The hard part of this site is that it wants grease and polar precision at once. The target is the LIC11966 family surface protein from Niabella, and its helices form a groove lined with F95, F98, V101, F106, L109, L130 and I133. Around that groove sit polar and charged groups such as Q35, Q36, Q134, D141 and R113, and a tail segment, I157 to L162, offers backbone for hydrogen bonding.

Target sequence: MRKFFFFLMSTLVFISCGSNQQQAVEYNNQLVKIQQEVAQEAQKFGQLTQTSDSAQAYRTLADLTTYVNDETNKATAVQFKGDDFGMKAALLDGFRFFKKVLNEDFKKLLELRFTHTPPADATQQLQQILTNIQKEGQDIDKKFIDAQQQFAKKYKIQLRQL

The binder is a 69-residue minibinder: helix 1, a loop, then helix 2. In the starting model, helix 2 fills most of the groove, helix 1 covers the L126/L130 side, and the loop runs along the target's tail.

Starting binder sequence: MDEKEKEIFETLLDAAERLQKIIDAMQKVAKKKDGGDTADRNDATLMRLTLLQIAMELSIMIKEAKEKK

A model of the two together, with the target as the first chain:
Amino acid sequence: MRKFFFFLMSTLVFISCGSNQQQAVEYNNQLVKIQQEVAQEAQKFGQLTQTSDSAQAYRTLADLTTYVNDETNKATAVQFKGDDFGMKAALLDGFRFFKKVLNEDFKKLLELRFTHTPPADATQQLQQILTNIQKEGQDIDKKFIDAQQQFAKKYKIQLRQL
Amino acid sequence: MDEKEKEIFETLLDAAERLQKIIDAMQKVAKKKDGGDTADRNDATLMRLTLLQIAMELSIMIKEAKEKK
């Protein structure tokens, strides 16, 4: 009788460990997939704005902004029952930064592109936009990277690299 | 355009081209499936690199239009 009890408890432990790792992999990959979908849609915007039509470029920027809002809601809805070390929060911070860049920097880039009389400091404004995107994004990038590494360590996941 | 501005802009252009290659490679890996203990590595850097690549491409178009005048 006591040996049956001991064997049953051991079986439950193994089932629990496998389920937690599989759920952690699925959670990570759902967040990563959403991030990649945003990047792919943004690349589509980059290609479409090569047209000479100002009205189309601004419509495409508005469409991208709507898409990013929808993907932010999709990411917010992704749930994980364990500690994710702030990985989802860092992704959502990244989406907030992405939307700020669309609203401020990309609008400015389109304005500069379609103006007939570019300001004398247009090159400095372009450089400032690039510097701001790099500088403001680095801390957000680090937060996601650190959270994902802690998450992978906790749930014994190997992160696939390119 | 002075020589310093040209050097800075060409450096940013080269960085944007390298970033695009990284983004493309990361997207191809994410489409593959691995075993149950392997997850896709993707970091917030992908979003920043994508924004930088787009901003740089638009910057090149703006600079070319300005120089055409």

The structures and the outcomes below are all computed, not measured: every effect on binding is a prediction from a model, and no experiment has tested it. Each design is compared with the best design so far, and its swaps are kept only if it takes that place.

## Design 1: A65→K

A65 sits near the end of helix 2 and has no steady contact with the target. The swap puts a long, positively charged side chain there.

The calculation favors it: this design scores above the start, so K65 is carried forward. The K65 side chain now hydrogen-bonds to the backbone of the target's R113 and T115. A likely reason is reach, since alanine is too short and nonpolar to make such bonds.

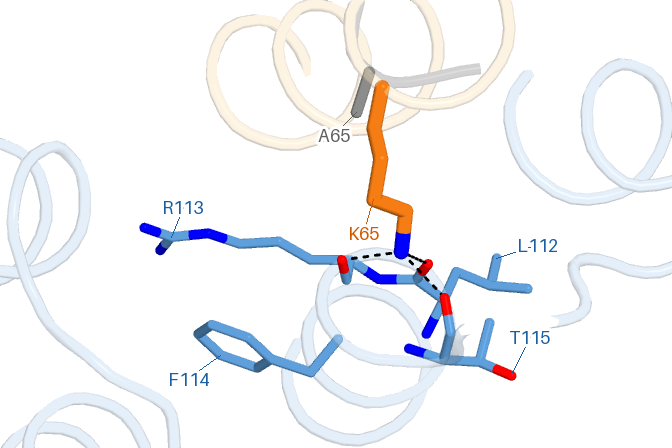
Close-up of A65→K, with the old side chain in gray, the new one in orange and the target's L112, R113, F114 and T115 in blue. Dashes in these pictures mark polar contacts in a single prediction; the description keeps to bonds found in a majority of the models.

## Design 2: K32→R/R48→Q

Binder K32, in the loop, hydrogen-bonds to the target's R160 through its backbone. R48, on helix 2, lies against the target's G137, Q138 and D141 and forms a salt bridge with D141. One swap keeps the positive charge; the other removes it.

This design scores far below the best design so far, and both swaps are dropped. The model settles on no reliable pose, so there are no new contacts to read. Losing the charge opposite D141 may contribute, but the paired swaps can't be separated.

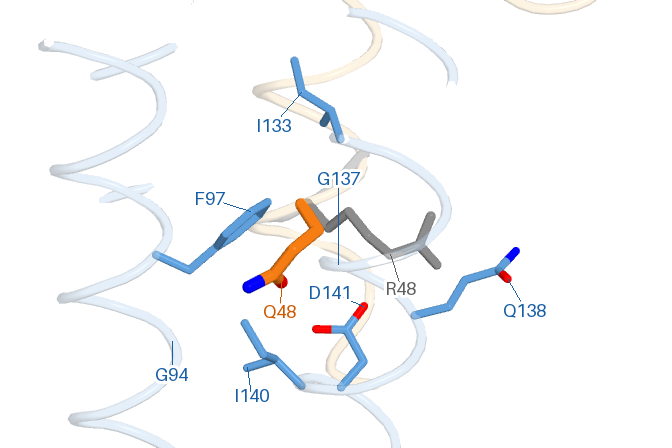
Close-up of R48→Q with the target's G94, F97, I133, G137, Q138, I140 and D141.

## Design 3: R41→I/M47→Y

Binder R41, in the loop, touches the target's L162, and its side chain hydrogen-bonds to the backbone of R160. M47, on helix 2, nestles against the target's Q35, V38, F95 and F98. The swaps bring in a greasy side chain at 41 and a rigid aromatic ring at 47.

The modelled interaction gets much weaker, and neither swap is kept. Again the pose can't be trusted, so the new contacts are unknown. Tyrosine may be a poor replacement for flexible methionine in that pocket, though I41 could equally be at fault.

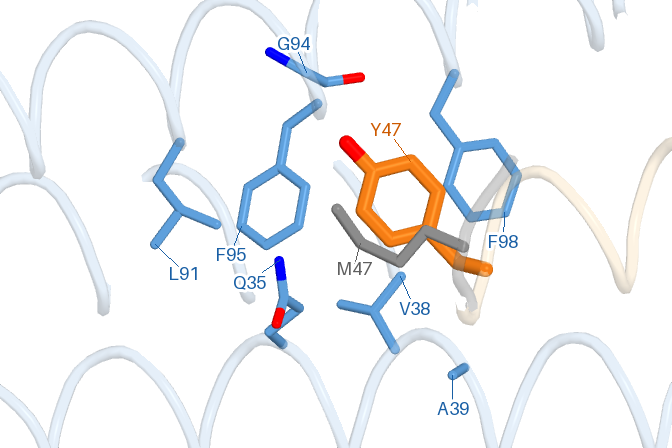
Close-up of M47→Y with the target's Q35, V38, A39, L91, G94, F95 and F98.

## Design 4: V29→K/T45→I

V29, at the end of binder helix 1, rests on the target's L162. T45, at the start of helix 2, makes only marginal contact with the target's D141 and I145. One swap trades grease for charge, the other polarity for grease.

The calculation disfavors this pair, which is set aside. I45 does settle against D141 and I145, but K29 has little hold on L162, and the R41 side chain loses its bond to the R160 backbone. A charged chain is probably a weak partner for leucine, although the result belongs to both swaps.

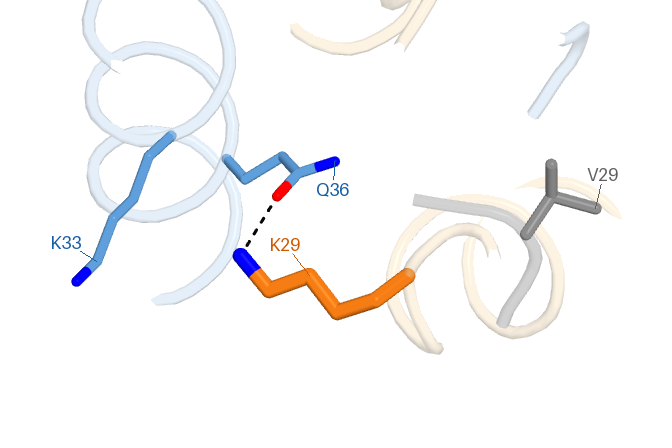
Close-up of V29→K, with the old binder laid onto the new pose and the target's K33 and Q36 drawn.

## Design 5: K33→A

Binder K33 is a loop residue that just grazes the target's R160. This single swap cuts it back to a methyl group.

It scores far below the best design so far, and K33 stays. The contacts don't explain why. A33 grazes R160 just as K33 did, and while binder I8 loses the target's T123, binder L12 gains L130. A drop this large with so little visible cause deserves caution.

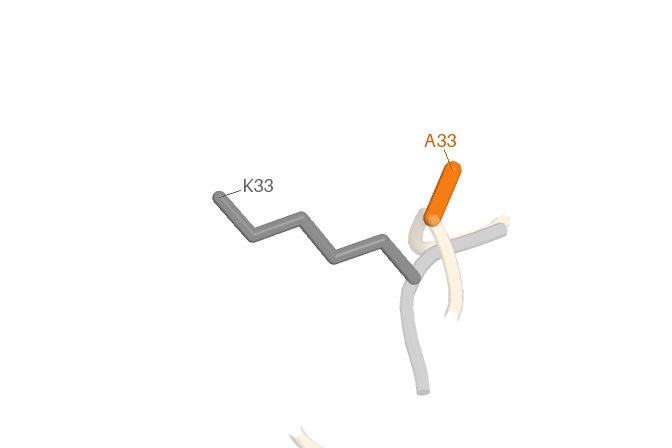
Close-up of K33→A, with the old binder laid onto the new pose; no target residue is close enough to be drawn.

## Design 6: I8→F/V29→F

Both positions are on binder helix 1. I8 touches the target's T123, and V29 touches its L162. Each swap replaces a smaller aliphatic side chain with a phenylalanine.

The modelled interaction gets stronger, and both phenylalanines are carried forward. F8 now covers T123, L126, Q127 and L130, while F29 keeps L162 and adds a backbone hydrogen bond to R160. The larger greasy surface plausibly helps, but the split between the two swaps is unknown.

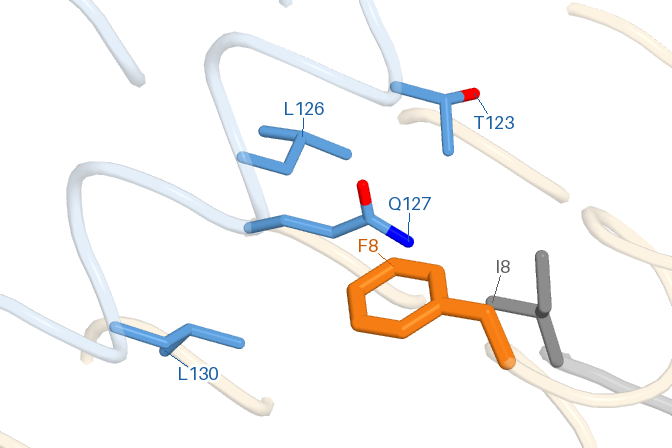
Close-up of I8→F with the target's T123, L126, Q127 and L130.

## Design 7: A39→I/L52→E

Binder A39, in the loop, touches the target's N28 and pairs backbone to backbone with Q158 and R160. L52, in the middle of helix 2, is buried against the target's L130 and I133. The first swap adds bulk; the second puts a negative charge in a greasy spot.

This one falls far below the best design so far and is discarded. I39 keeps the backbone pairing and reaches V25, N28, I157 and L159, but E52 has no steady contact at all. The likelier culprit is the charge facing L130 and I133, though the pairing leaves that unproven.

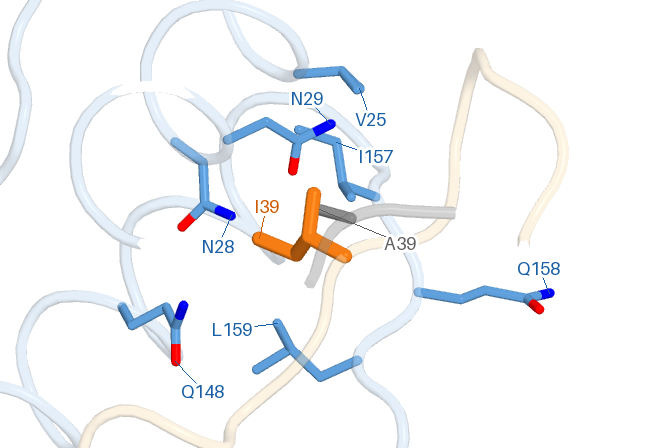
Close-up of A39→I with the target's V25, N28, N29, Q148, I157, Q158 and L159.

## Design 8: E57→T

E57, on binder helix 2, makes slight contact with the target's Q50. The swap removes its charge and shortens it.

The score is essentially level with the best design so far, so E57 stays. T57 rests more firmly on Q50, while the R41 side chain gives up its bond to the R160 backbone and touches L162 instead. These small changes may simply cancel out.

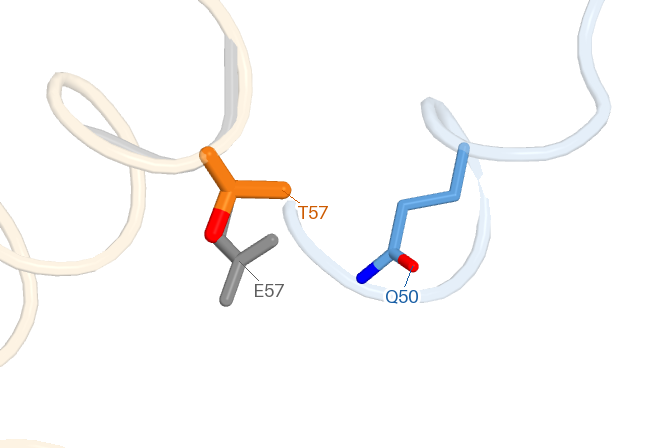
Close-up of E57→T with the target's Q50.

## Design 9: L12→S/K33→L

Binder L12, on helix 1, sits on the target's L130. K33 still only grazes R160. One swap takes grease away from helix 1, and the other adds it to the loop.

The calculation strongly disfavors the result, and neither swap is retained. S12 and L33 both lack steady target contacts, and the neighboring F8 and F9 let go of T123. Small, polar serine is a poor match for L130, but K33→A also scored far lower by itself, so position 33 may share the blame.

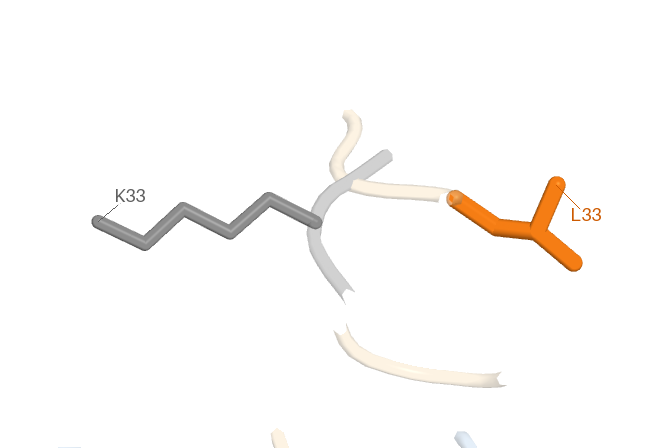
Close-up of K33→L, with the old binder laid onto the new pose; no target residue is close enough to be drawn.

## Design 10: Q27→A/K33→D

Q27, on binder helix 1, hydrogen-bonds to the target's Q43, and K33 lightly touches R160. The swaps remove the amide at 27 and reverse the charge at 33.

The score hardly moves, so the best design so far stands. A27 has only slight contact with Q36, while D33 forms a salt bridge with R160. Opposite charges there may make up for the lost hydrogen bond, but the pair hides each swap's own effect.

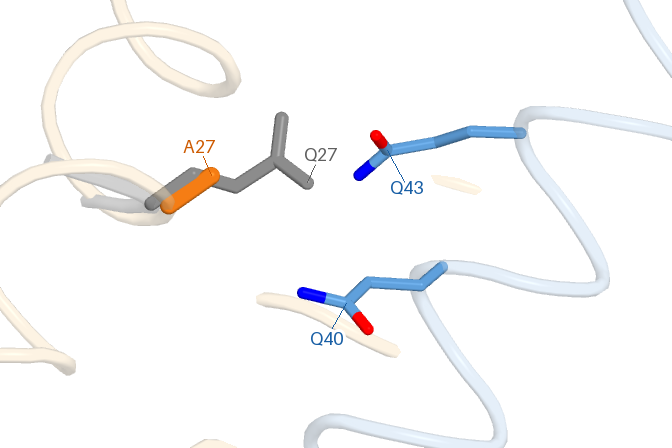
Close-up of Q27→A with the target's Q40 and Q43.

## Design 11: L51→V

L51, on binder helix 2, points into the groove against the target's F98, V101 and F106. Valine is still greasy, just smaller.

The outcome is a score far below the best design so far, and L51 is kept. V51 still meets F98 and F106 and picks up I133, but loses V101. Because the swap is tested alone, the drop is its own, and the shorter side chain probably fills this part of the groove less well.

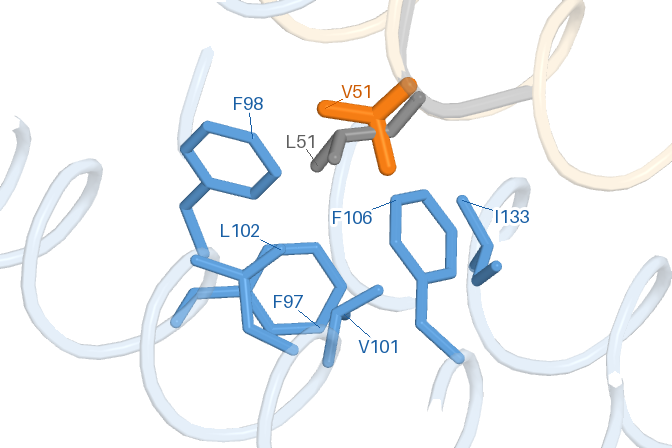
Close-up of L51→V with the target's F97, F98, V101, L102, F106 and I133.

## Design 12: S59→W

S59 is a small residue on binder helix 2, set against the target's L126. The swap installs the largest natural side chain.

The modelled interaction becomes far weaker, and S59 remains. W59 still touches L126, but binder F8 and F9 both lose T123, and F9 loses L126 too. The likely problem is size: the space beside L126 is already shared with helix 1's phenylalanines.

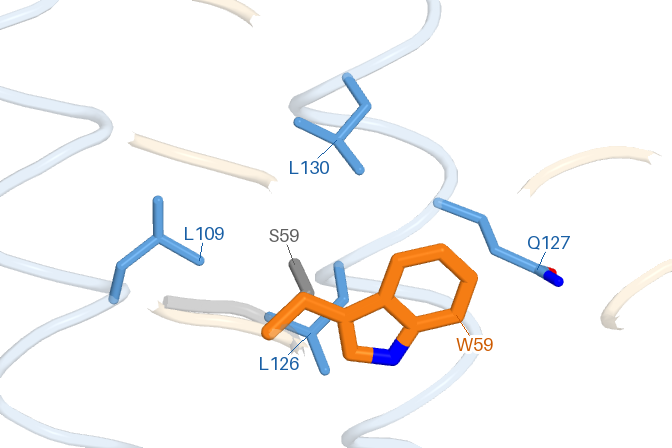
Close-up of S59→W with the target's L109, L126, Q127 and L130.

## Design 13: R48→L/L52→E

Both residues are on binder helix 2. R48 touches the target's G137 and Q138 and forms a salt bridge with D141, while L52 sits on L130 and I133. The swaps put grease where the charge was and charge where the grease was.

The calculation places this design far below the best design so far, and it goes no further. No dependable pose emerges, so new contacts can't be described. Both swaps look mismatched, with leucine facing D141 and glutamate facing a greasy patch, but neither can be blamed alone.

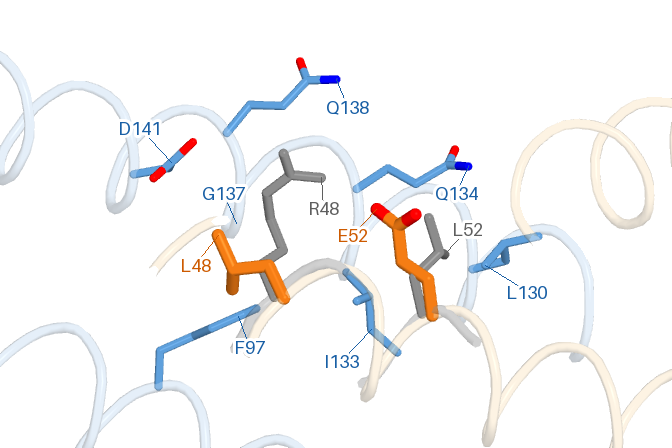
Close-up of R48→L/L52→E with the target's F97, L130, I133, Q134, G137, Q138 and D141.

## Design 14: Q27→I/A39→L

Binder Q27 hydrogen-bonds to the target's Q43. A39 touches N28 and pairs through its backbone with Q158 and R160. Both swaps bring in larger greasy side chains.

There is no real change in score, and neither swap is adopted. I27 barely reaches Q43, and L39 has only loose contact with N28, N29 and R160, without the backbone pairing. Elsewhere, the K65 side chain gains a bond to the backbone of F114. The contacts don't show why the total holds steady.

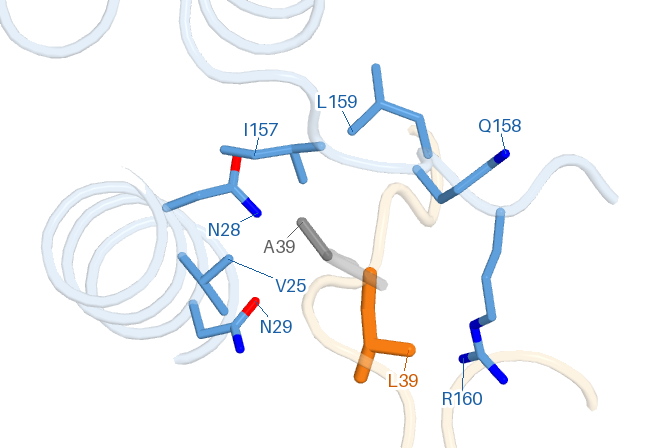
Close-up of A39→L with the target's V25, N28, N29, I157, Q158, L159 and R160.

## Design 15: R41→Q/A44→Q

Binder R41's side chain hydrogen-bonds to the backbone of the target's R160. A44, where helix 2 begins, touches D141 and F144. Both become glutamine, which is uncharged but able to hydrogen-bond.

This design scores above the best design so far and replaces it, so both glutamines are carried forward. Q41 pairs with R160 backbone to backbone, and its side chain bonds to the backbone of L162. Q44 bonds to Q35 and, through its side chain, to the backbone of A90, while keeping D141 and F144. The added hydrogen bonds seem to suit this polar rim, though the gain belongs to the pair.

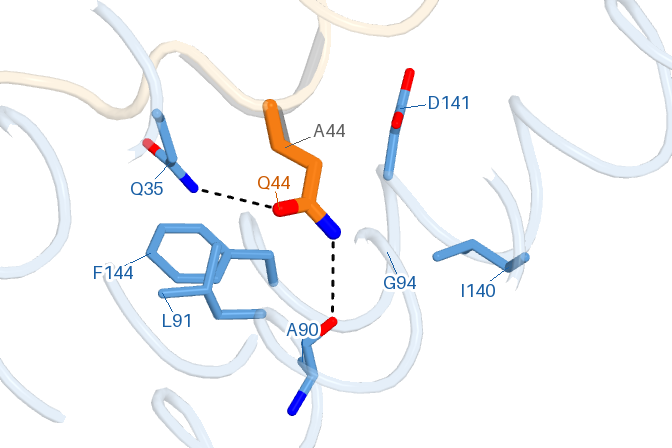
Close-up of A44→Q with the target's Q35, A90, L91, G94, I140, D141 and F144.

## Design 16: N42→D

Binder N42, in the loop, touches the target's F144 and hydrogen-bonds to Q148 through both its backbone and its side chain. Aspartate is nearly the same size but carries a negative charge.

The score falls far below the best design so far, and N42 stays. D42 loses F144 and both Q148 bonds, keeping only faint contact with V32 and Q35. The swap stands alone, so the loss is its own; the neutral amide probably suits this spot better than a charge.

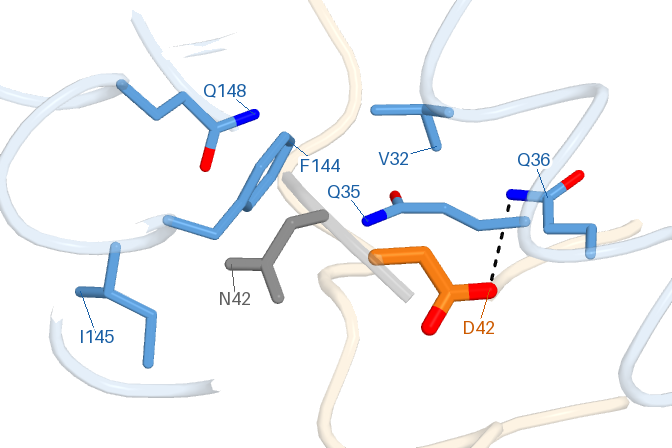
Close-up of N42→D with the target's V32, Q35, Q36, F144, I145 and Q148.

## Design 17: K32→S

K32, in the binder's loop, brushes the target's R160. Serine is shorter and uncharged.

The calculation sees almost no difference, so the best design so far keeps K32. S32 gains a hydrogen bond to R160, but the Q41 side chain loses its bond to the L162 backbone, and N42 loses one to Q148. Gains and losses may roughly balance.

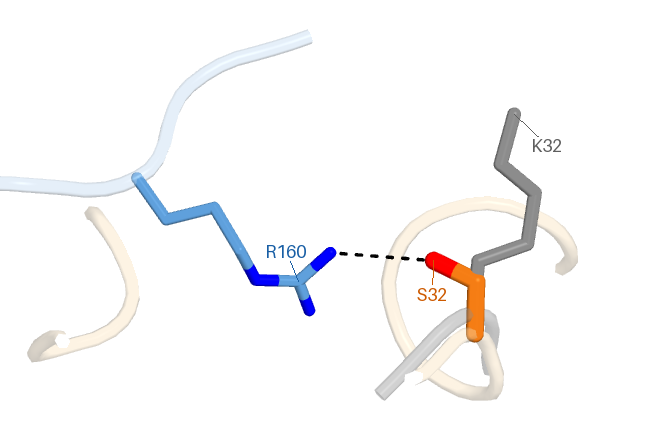
Close-up of K32→S with the target's R160.

## The best design overall

The best of the series is the R41→Q/A44→Q design, which also carries A65→K, I8→F and V29→F. It scores far above the start, and the model is confident in its predicted interface.

Final binder sequence: MDEKEKEFFETLLDAAERLQKIIDAMQKFAKKKDGGDTADQNDQTLMRLTLLQIAMELSIMIKEKKEKK

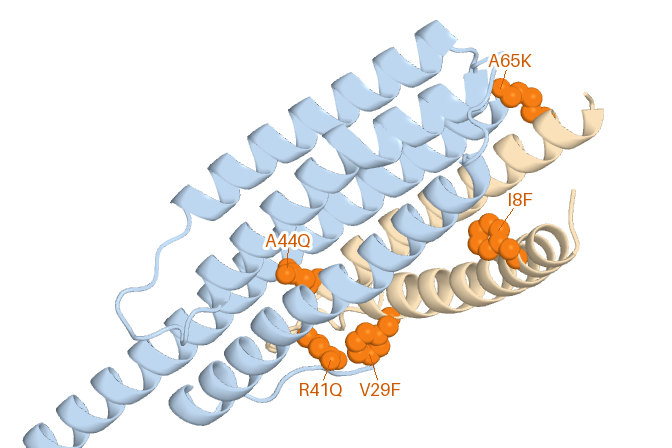
The whole final complex, with the target in pale blue, the binder in pale orange, and the side chains that differ from the start as orange spheres.

## What this target wants from a binder

The predictions favor a greasy helix 2 that fits the groove closely. L51 is the clearest case, since even valine scores far lower. L52 faces L130 and I133, and both designs with glutamate there fall far behind, though each carries a second swap. M47 also looks worth keeping, on similarly shared evidence. S59 is best left small, because tryptophan scores far lower there by itself.

On helix 1, the predictions favor broad greasy side chains: phenylalanine at 8 and 29, tested together, and probably leucine at 12.

Polar positions need the right partner. N42 is best kept as a neutral amide, as its charged twin does far worse. R48 pairs with D141, and both designs that remove its charge score far lower, always alongside another swap. Glutamine at 41 and 44 is favored as a pair, and K65 is favored on its own, probably because it reaches the target's backbone.

Some positions are more tolerant. E57→T and K32→S change little, as do the paired swaps involving Q27. Position 33 remains a puzzle: alanine does far worse, yet aspartate, paired with Q27→A, holds level. Above all, the predictions advise against charge in the greasy groove, extra bulk beside L126, and a negative charge at position 42.